The starting design is a 67-residue minibinder that lays its second helix across a helical surface of an acyl-CoA dehydrogenase from the Terrabacteria group.

Target sequence: MSEERRLLVETAHQVFGRPGVDAWREVDKAGLADLGTDADLADVAAVIRVSAYEGTDIDFAERVMPELGDPQRRGALMRAIQIVGALERVRDLTVAYAAERRQFGQPLNRFQAVQQMLAELAGEVALAATAVETAVADPLSAKLVASAKVAAGGAAGRGATIAHQVHGAIGFTHEHQLHRWTTKLWAWRDEFGTESAWAEALGDLVARAGADRLWEVVTGE

Starting binder sequence: MKSIFKSLFDIAKDSSTYAAFAIQLLIIAKHFPDEEIRKIAKELLKEIQKNGGNYEEFKKFFKKFIK

Predicted complex (target, then binder):
């Protein structure tokens, strides 16, 4: 990662992580409001991802996401990026909770079932991130954008479920904080097309190529 | 490790949505950080290719694979 992108991400965390301030004013002061006009998509996506990680309540992604020639694909990729950021926050909250919360004289992360759930959650986050980063590198690919929304949507549902199982196993004292991000995951999962709708769109690509041409669609087209 | 592929296969309800699973496997095989996961994705893609992309043939294989 370039030094410039590292600084951009650090700045974004500072801007979006500040409670109780005028978020648009801080965005403007940091020069982030016009990011979509001059930055490449990888930089825009990195900042959107941070805004979702920090739980911003402003429509920052909508402001800065570039046009991709199709409002539905723009919205789908934008939401997939935001899902990754929120999943990363959900993962971090859940790992921290399992390390601090105790039952039967031990932190939750000492129980094998919890260790398996944390590993699965980390895997879900990595799945979504891999698919989204691939689409960001080639954002005009209908195949890759659809795949990003399918992967992110699936991970949003599975990741939120795992997180609530870990947090709920001990009596719900901090579930309110988790719910801020999991509510966004469930909403974003269905916006600009469901994962099922995008999976069907990928199936249509195979059907147009010929029903026995799955491999050609997967690898080339 | 196999559990992520089990969850991922849930999108493949029929031969139409099966393409989404295959494309996700390709992305994982090329770009996923963990080497063992990339290897598993490559094995599953070889099985898809072997069957000519037939959903029912792959589903039988996959049920044994995740046992």
């Amino acid at each position: 990662m370039s030094e410039e992108r590292r600084l951009l991400v650090e700045t974004a965390h500072q801007v979006f992580g500040r409670p109780g301030v005028d978020a648009w004013r801080e965005v403007d002061k940091a020069g982030l409001a016009d990011l979509g006009t001059d930055a490449d998509l990888a930089d825009v996506a990195a900042v959107i991802r941070v805004s979702a990680y920090e739980g911003t309540d402003i429509d920052f992604a909508e402001r800065v996401m570039p046009e991709l020639g199709d409002p539905q694909r723009r919205g789908a990729l934008m939401r997939a990026i935001q899902i990754v950021g929120a999943l990363e926050r959900v993962r971090d909250l859940t790992v921290a909770y399992a390390a601090e919360r105790r039952q039967f004289g031990q932190p939750l992360n000492r129980f094998q079932a919890v260790q398996q759930m944390l590993a699965e959650l980390a895997g879900e986050v990595a799945l979504a991130a891999t698919a989204v980063e691939t689409a960001v590198a080639d954002p005009l690919s209908a195949k890759l954008v659809a795949s990003a929304k399918v992967a992110a949507g699936g991970a949003a549902g599975r990741g939120a479920t795992i997180a609530h199982q870990v947090h709920g196993a001990i009596g719900f004292t901090h579930e309110h904080q988790l719910h801020r991000w999991t509510t966004k995951l469930w909403a974003w999962r269905d916006e600009f097309g469901t994962e099922s709708a995008w999976a069907e769109a990928l199936g249509d690509l195979v059907a147009r190529a010929g029903a026995d041409r799955l491999w050609e669609v997967v690898t080339g087209e | 490790m196999k559990s992520i592929f089990k969850s991922l296969f849930d999108i493949a309800k029929d031969s139409s949505t099966y393409a989404a699973f295959a494309i996700q496997l390709l992305i994982i095989a090329k770009h996923f950080p963990d080497e063992e996961i990339r290897k598993i994705a490559k094995e599953l893609l070889k099985e898809i290719q072997k069957n000519g992309g037939n959903y029912e043939e792959f589903k039988k294989f996959f049920k044994k694979f995740i046992k």

All structures here are computed, and each edit's effect on binding is judged in silico rather than measured.

Along helix 2, the binder's T17 and A20 rest on the target's A199, A19 meets L202, and Y18 and A22 lie against L214. Binder I23 sits among target K143, L202 and V218, with binder L26 also on V218. Further along, binder I27, I28 and H31 and the loop residue F32 cover a patch formed by target A126, L127, T130, T134 and L144.

The flanking helices widen this footprint. From helix 1, S7 touches target R158, and I11 reaches target V150, E195 and A199. From helix 3, L45 and Q49 lean on target W215. Each trial edits the best design so far, called the incumbent, and is compared with it.

## Trial 1: F32L+L45I+Q49M

The edits F32L+L45I+Q49M alter two parts of the binder: F32 lies on target A126 and L127, while L45 and Q49 share target W215. The variant underperforms the starting design in silico by a wide margin and is dropped. It has no reliably predicted placement on the target, so its contacts cannot be read, and this trial alone cannot assign the loss to any one edit.

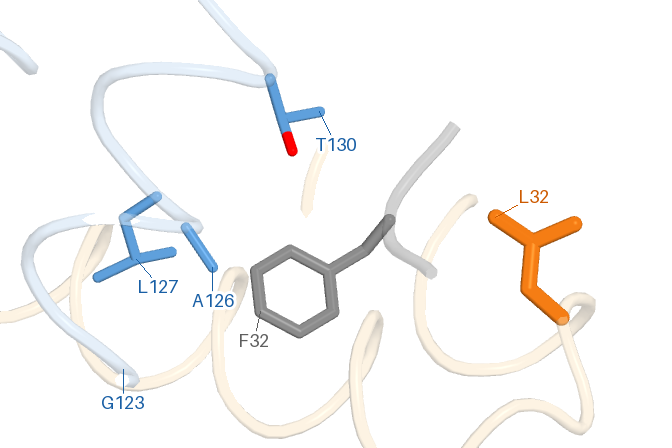
F32L, with the variant laid onto the earlier design's pose, showing the old side chain in gray, the new one in orange, and target G123, A126, L127 and T130 in blue. Each close-up shows one of several predicted models, with close polar atoms joined by dashes; the discussion ignores those that don't recur across predictions.

## Trial 2: F32H

F32H replaces the phenyl ring over target A126 and L127 with a smaller, more polar imidazole. In silico the result is about level with the incumbent, which stays. The histidine only grazes target A126, L127 and T130, and binder I11 loses its contact with target V150. Close hydrophobic packing at position 32 appears dispensable, at least when a flat ring remains.

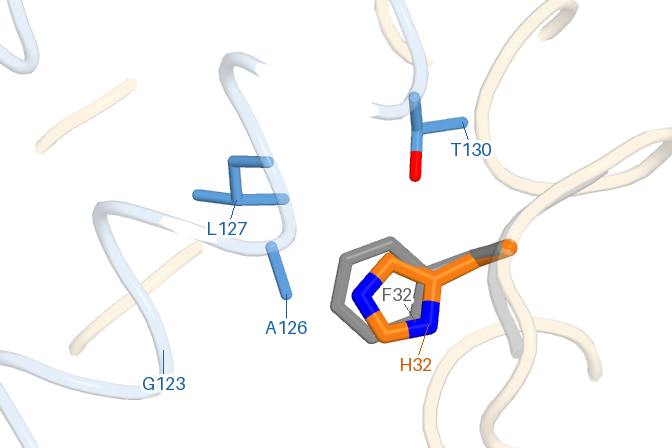
F32H beside target G123, A126, L127 and T130.

## Trial 3: F32L

Made alone, F32L puts a branched aliphatic side chain in place of the ring on target A126 and L127. This variant greatly underperforms in silico and is not kept. Again no dependable bound arrangement emerges. The edit is therefore enough to produce a loss like that of trial 1, leaving the effects of L45I and Q49M unknown. Since histidine is tolerated, shape probably matters more here than hydrophobicity.

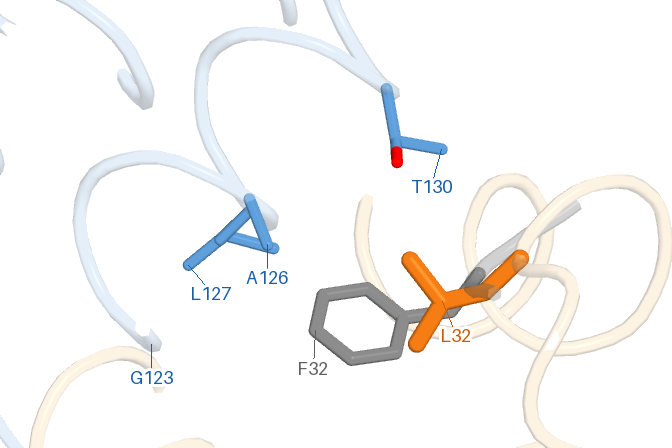
F32L near target G123, A126, L127 and T130.

## Trial 4: I23A

I23A cuts back to a methyl group the binder side chain that sits among target K143, L202 and V218. The design underperforms severely in silico, and isoleucine is retained. The variant cannot be placed on the target with any certainty. A likely explanation is that I23 anchors the middle of helix 2, bridging several target side chains that alanine is too short to span.

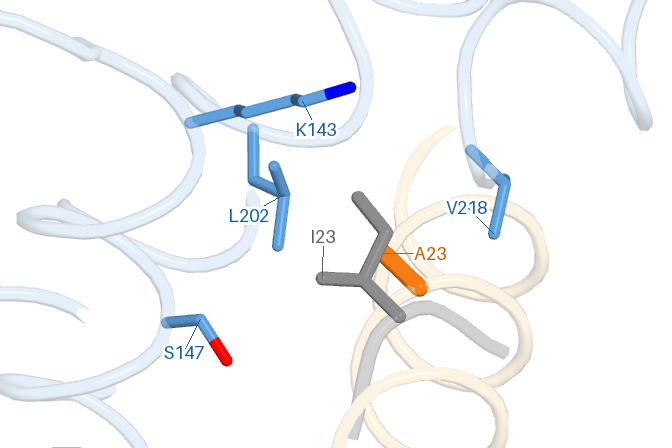
I23A with target K143, S147, L202 and V218.

## Trial 5: Q49R

In helix 3, Q49R exchanges the glutamine lying on target W215 for a longer, positively charged residue. The variant outperforms the starting design in silico and becomes the incumbent. R49 rests on the same tryptophan and gains no new partner, so the contacts alone do not explain the improvement. A cation–π attraction between the guanidinium group and the indole ring is one possibility.

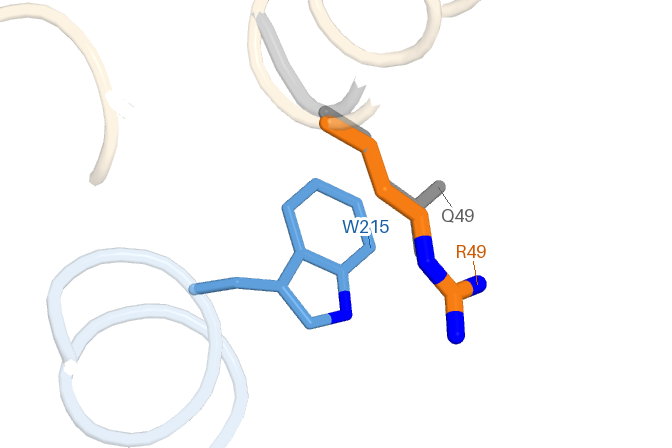
Q49R next to target W215.

## Trial 6: F32L alongside R49

F32L is now made in the incumbent carrying R49, once more removing the ring from target A126 and L127. It underperforms heavily in silico, so F32 stays. This time there is a predicted pose to inspect: L32 touches target A126 and T130 but leaves L127. Binder T17 gains target E200, while binder I23 loses target K143 and binder H31 loses target T134. These changes suggest that leucine fits the patch differently and disturbs the seating of helix 2.

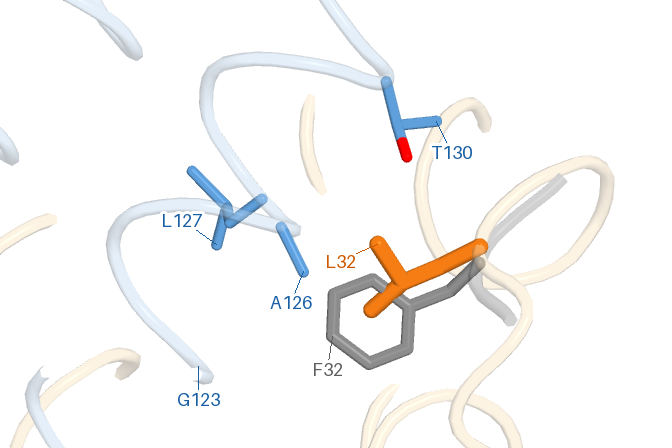
F32L with target G123, A126, L127 and T130 around it.

## Trial 7: S16A

Binder S16, near the start of helix 2, makes only glancing contact with target A199, E200 and G203, and S16A removes its hydroxyl. In silico, the variant underperforms the incumbent and is set aside. Alanine still brushes A199 and G203 but no longer reaches E200. The change in contacts is small, though it may mean that a polar group suits this spot beside an acidic side chain.

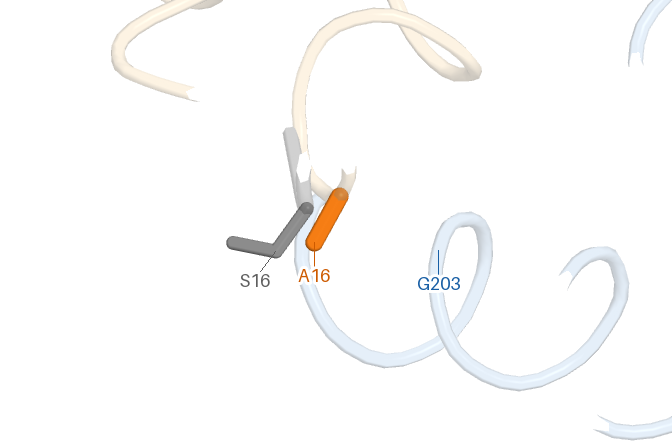
S16A opposite target G203.

## Trial 8: L26Y

L26Y introduces an aromatic ring where the binder's leucine meets target V218. The tyrosine variant outperforms the incumbent in silico, and Y26 is carried forward with R49. It keeps V218 and extends to target T219, although binder A22 gives up a contact with V218. The longer, flatter side chain probably helps by covering more of the target's surface.

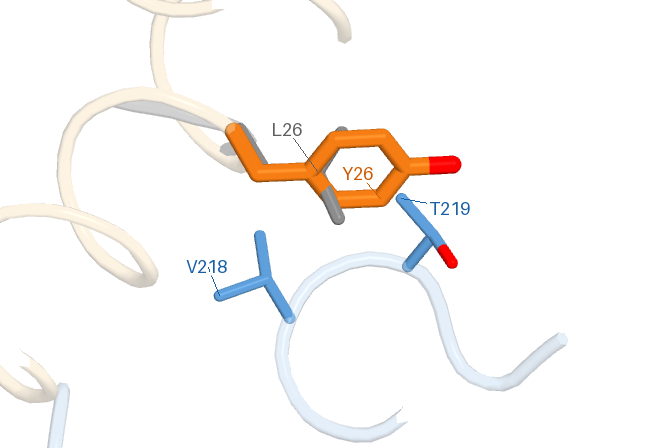
L26Y against target V218 and T219.

## Trial 9: Y18W

Y18W enlarges the binder ring that lies against target L214. Performance in silico is essentially unchanged, and the incumbent keeps Y18. Tryptophan contacts the same leucine and picks up nothing further. Tyrosine seems already to cover the useful surface here, leaving little for a larger ring to add.

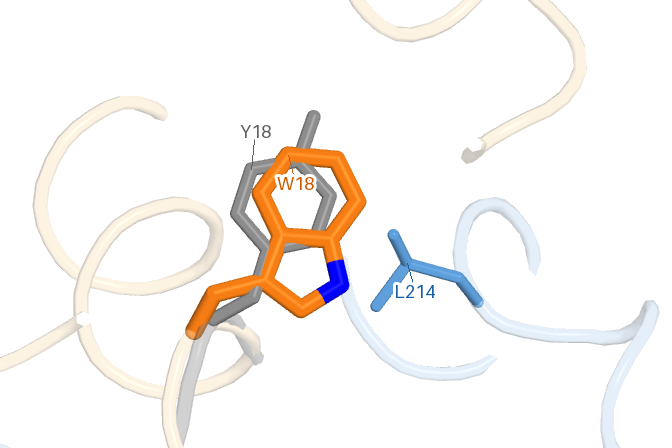
Y18W beside target L214.

## Trial 10: Y26F

Y26F takes the hydroxyl off the binder tyrosine that spans target V218 and T219. The two designs perform about equally in silico, so Y26 remains. Phenylalanine preserves both contacts, which suggests that the advantage over leucine comes from the ring and owes little to the hydroxyl.

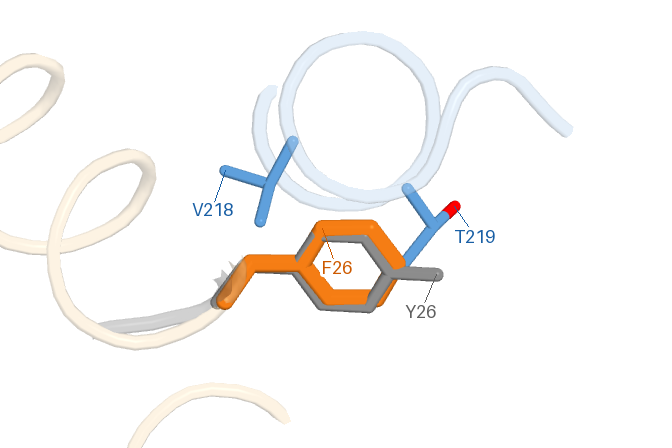
Y26F with target V218 and T219.

## Trial 11: L8M

In the incumbent, L8 of helix 1 touches target L127, and L8M gives it an unbranched, more flexible side chain. The variant roughly matches the incumbent in silico and is not adopted. Methionine holds the L127 contact, and binder I4 gains one with target G123. This position appears to accept either of two similarly sized hydrophobic residues.

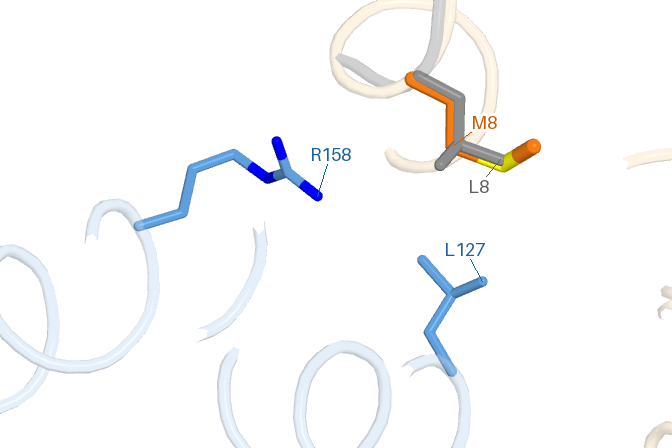
L8M near target L127 and R158.

## Trial 12: I11L

I11L moves the branch point of the binder side chain that rests on target E195 and A199, without changing its size. Leucine underperforms isoleucine in silico, and the edit is discarded. L11 loses both contacts and only skims target R158, while binder F32 gains target T130. Isoleucine's branch close to the backbone probably fills this site in a way that its isomer cannot.

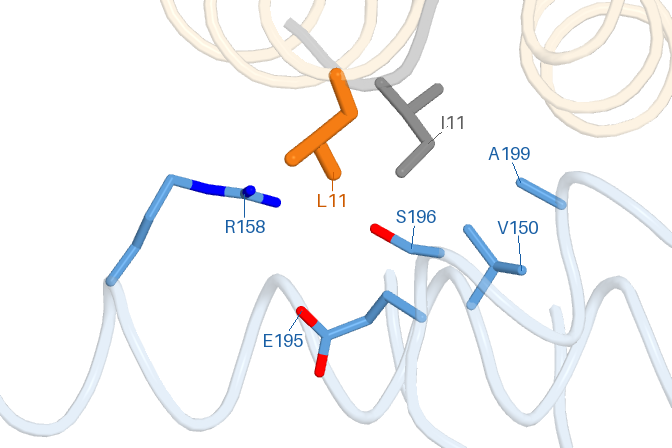
I11L among target V150, R158, E195, S196 and A199.

## Trial 13: Q24F

Binder Q24 sits at the edge of contact with target S147, V150 and A151, and Q24F places a bulky hydrophobic ring there. The variant underperforms by a large margin in silico, leaving the incumbent in place. Phenylalanine does press against all three residues, and binder F32 gains target T130. In helix 1, however, I4 loses target L127 and I11 loses target E195 and A199. The ring may act as a wedge, improving its own packing while displacing the neighbouring helix.

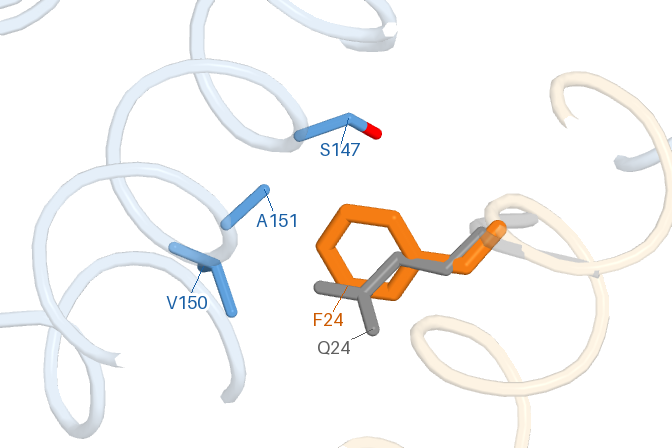
Q24F facing target S147, V150 and A151.

## Trial 14: S7N+S16N+Q24N

S7N+S16N+Q24N lengthens two binder serines and shortens a glutamine. Beforehand, S7 lies on target R158, S16 lightly touches target A199, E200 and G203, and Q24 just reaches target S147, V150 and A151. The combination outperforms the incumbent in silico, and all three edits are kept.

N7 stays against R158, with which it also makes a backbone hydrogen bond, and forms hydrogen bonds to target E120 and E124. N16 rests on G203 and hydrogen-bonds to target D204 and to both the side chain and backbone of E200. N24 settles against S147 and bonds to its backbone. Elsewhere, binder I4 gains target G123 and binder A20 gains target V150, while binder L8 leaves target L127. Short amides that both donate and accept hydrogen bonds plausibly suit these polar sites, but no single edit can be credited.

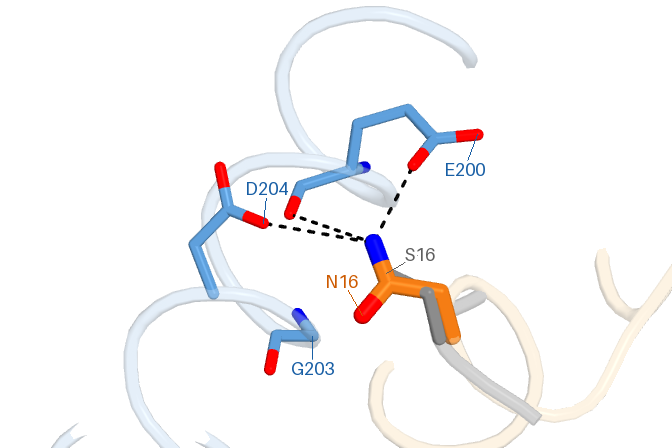
S16N with target E200, G203 and D204.

## Trial 15: Y26I

Y26I swaps the binder ring covering target V218 and T219 for a compact, branched side chain. The edited design underperforms in silico, and tyrosine is retained. Isoleucine reaches only V218, as the original leucine does. All four residues tried here fit the inference that an aromatic ring helps by extending the contact to T219.

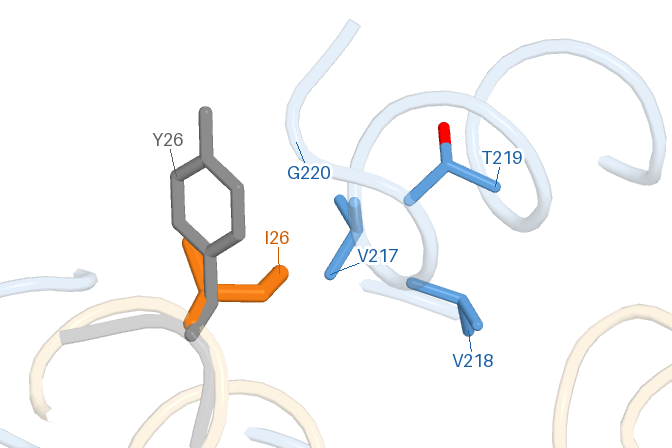
Y26I beside target V217, V218, T219 and G220.

## The resulting design

The best design is that of trial 14, which differs from the start by S7N+S16N+Q24N+L26Y+Q49R. It far outperforms the starting design in silico, and its interface is predicted with confidence.

Final binder sequence: MKSIFKNLFDIAKDSNTYAAFAINLYIIAKHFPDEEIRKIAKELLKEIRKNGGNYEEFKKFFKKFIK

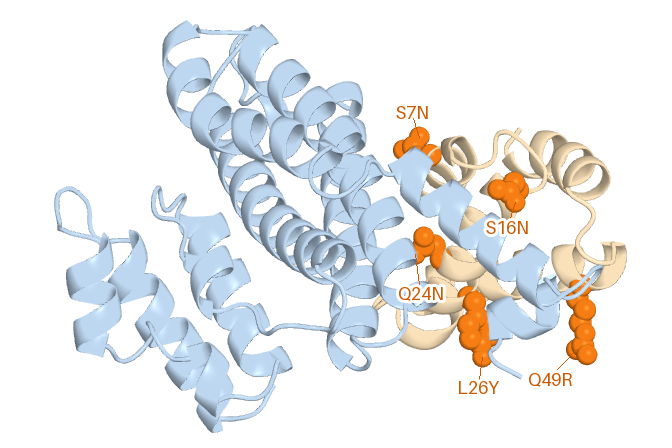
The whole final complex, with the target in pale blue, the binder in pale orange, and side chains that differ from the start as orange spheres.

## What the target asks of a binder

The predictions favor a largely hydrophobic central helix, with isoleucine at binder position 23 reaching target K143, L202 and V218, supported from helix 1 by isoleucine at position 11. They favor flat rings at two sites: tyrosine or phenylalanine at position 26, over target V218 and T219, and phenylalanine or histidine at position 32, beside target A126 and L127. Arginine is preferred to glutamine at position 49, against target W215. Positions 8 and 18 each tolerate the one conservative exchange tried.

Around this core, the predictions favor asparagines at binder positions 7, 16 and 24, taken as a set. These supply hydrogen bonds to the target's acidic pairs, E120 with E124 and E200 with D204, and to the backbone of its S147.

The changes to avoid, because they are predicted to weaken binding, are alanine at 23 or 16, leucine at 32 or 11, a branched aliphatic residue in place of the ring at 26, and a bulky phenylalanine at 24. On this modelled surface, a side chain's shape and reach appear to count for more than hydrophobicity alone.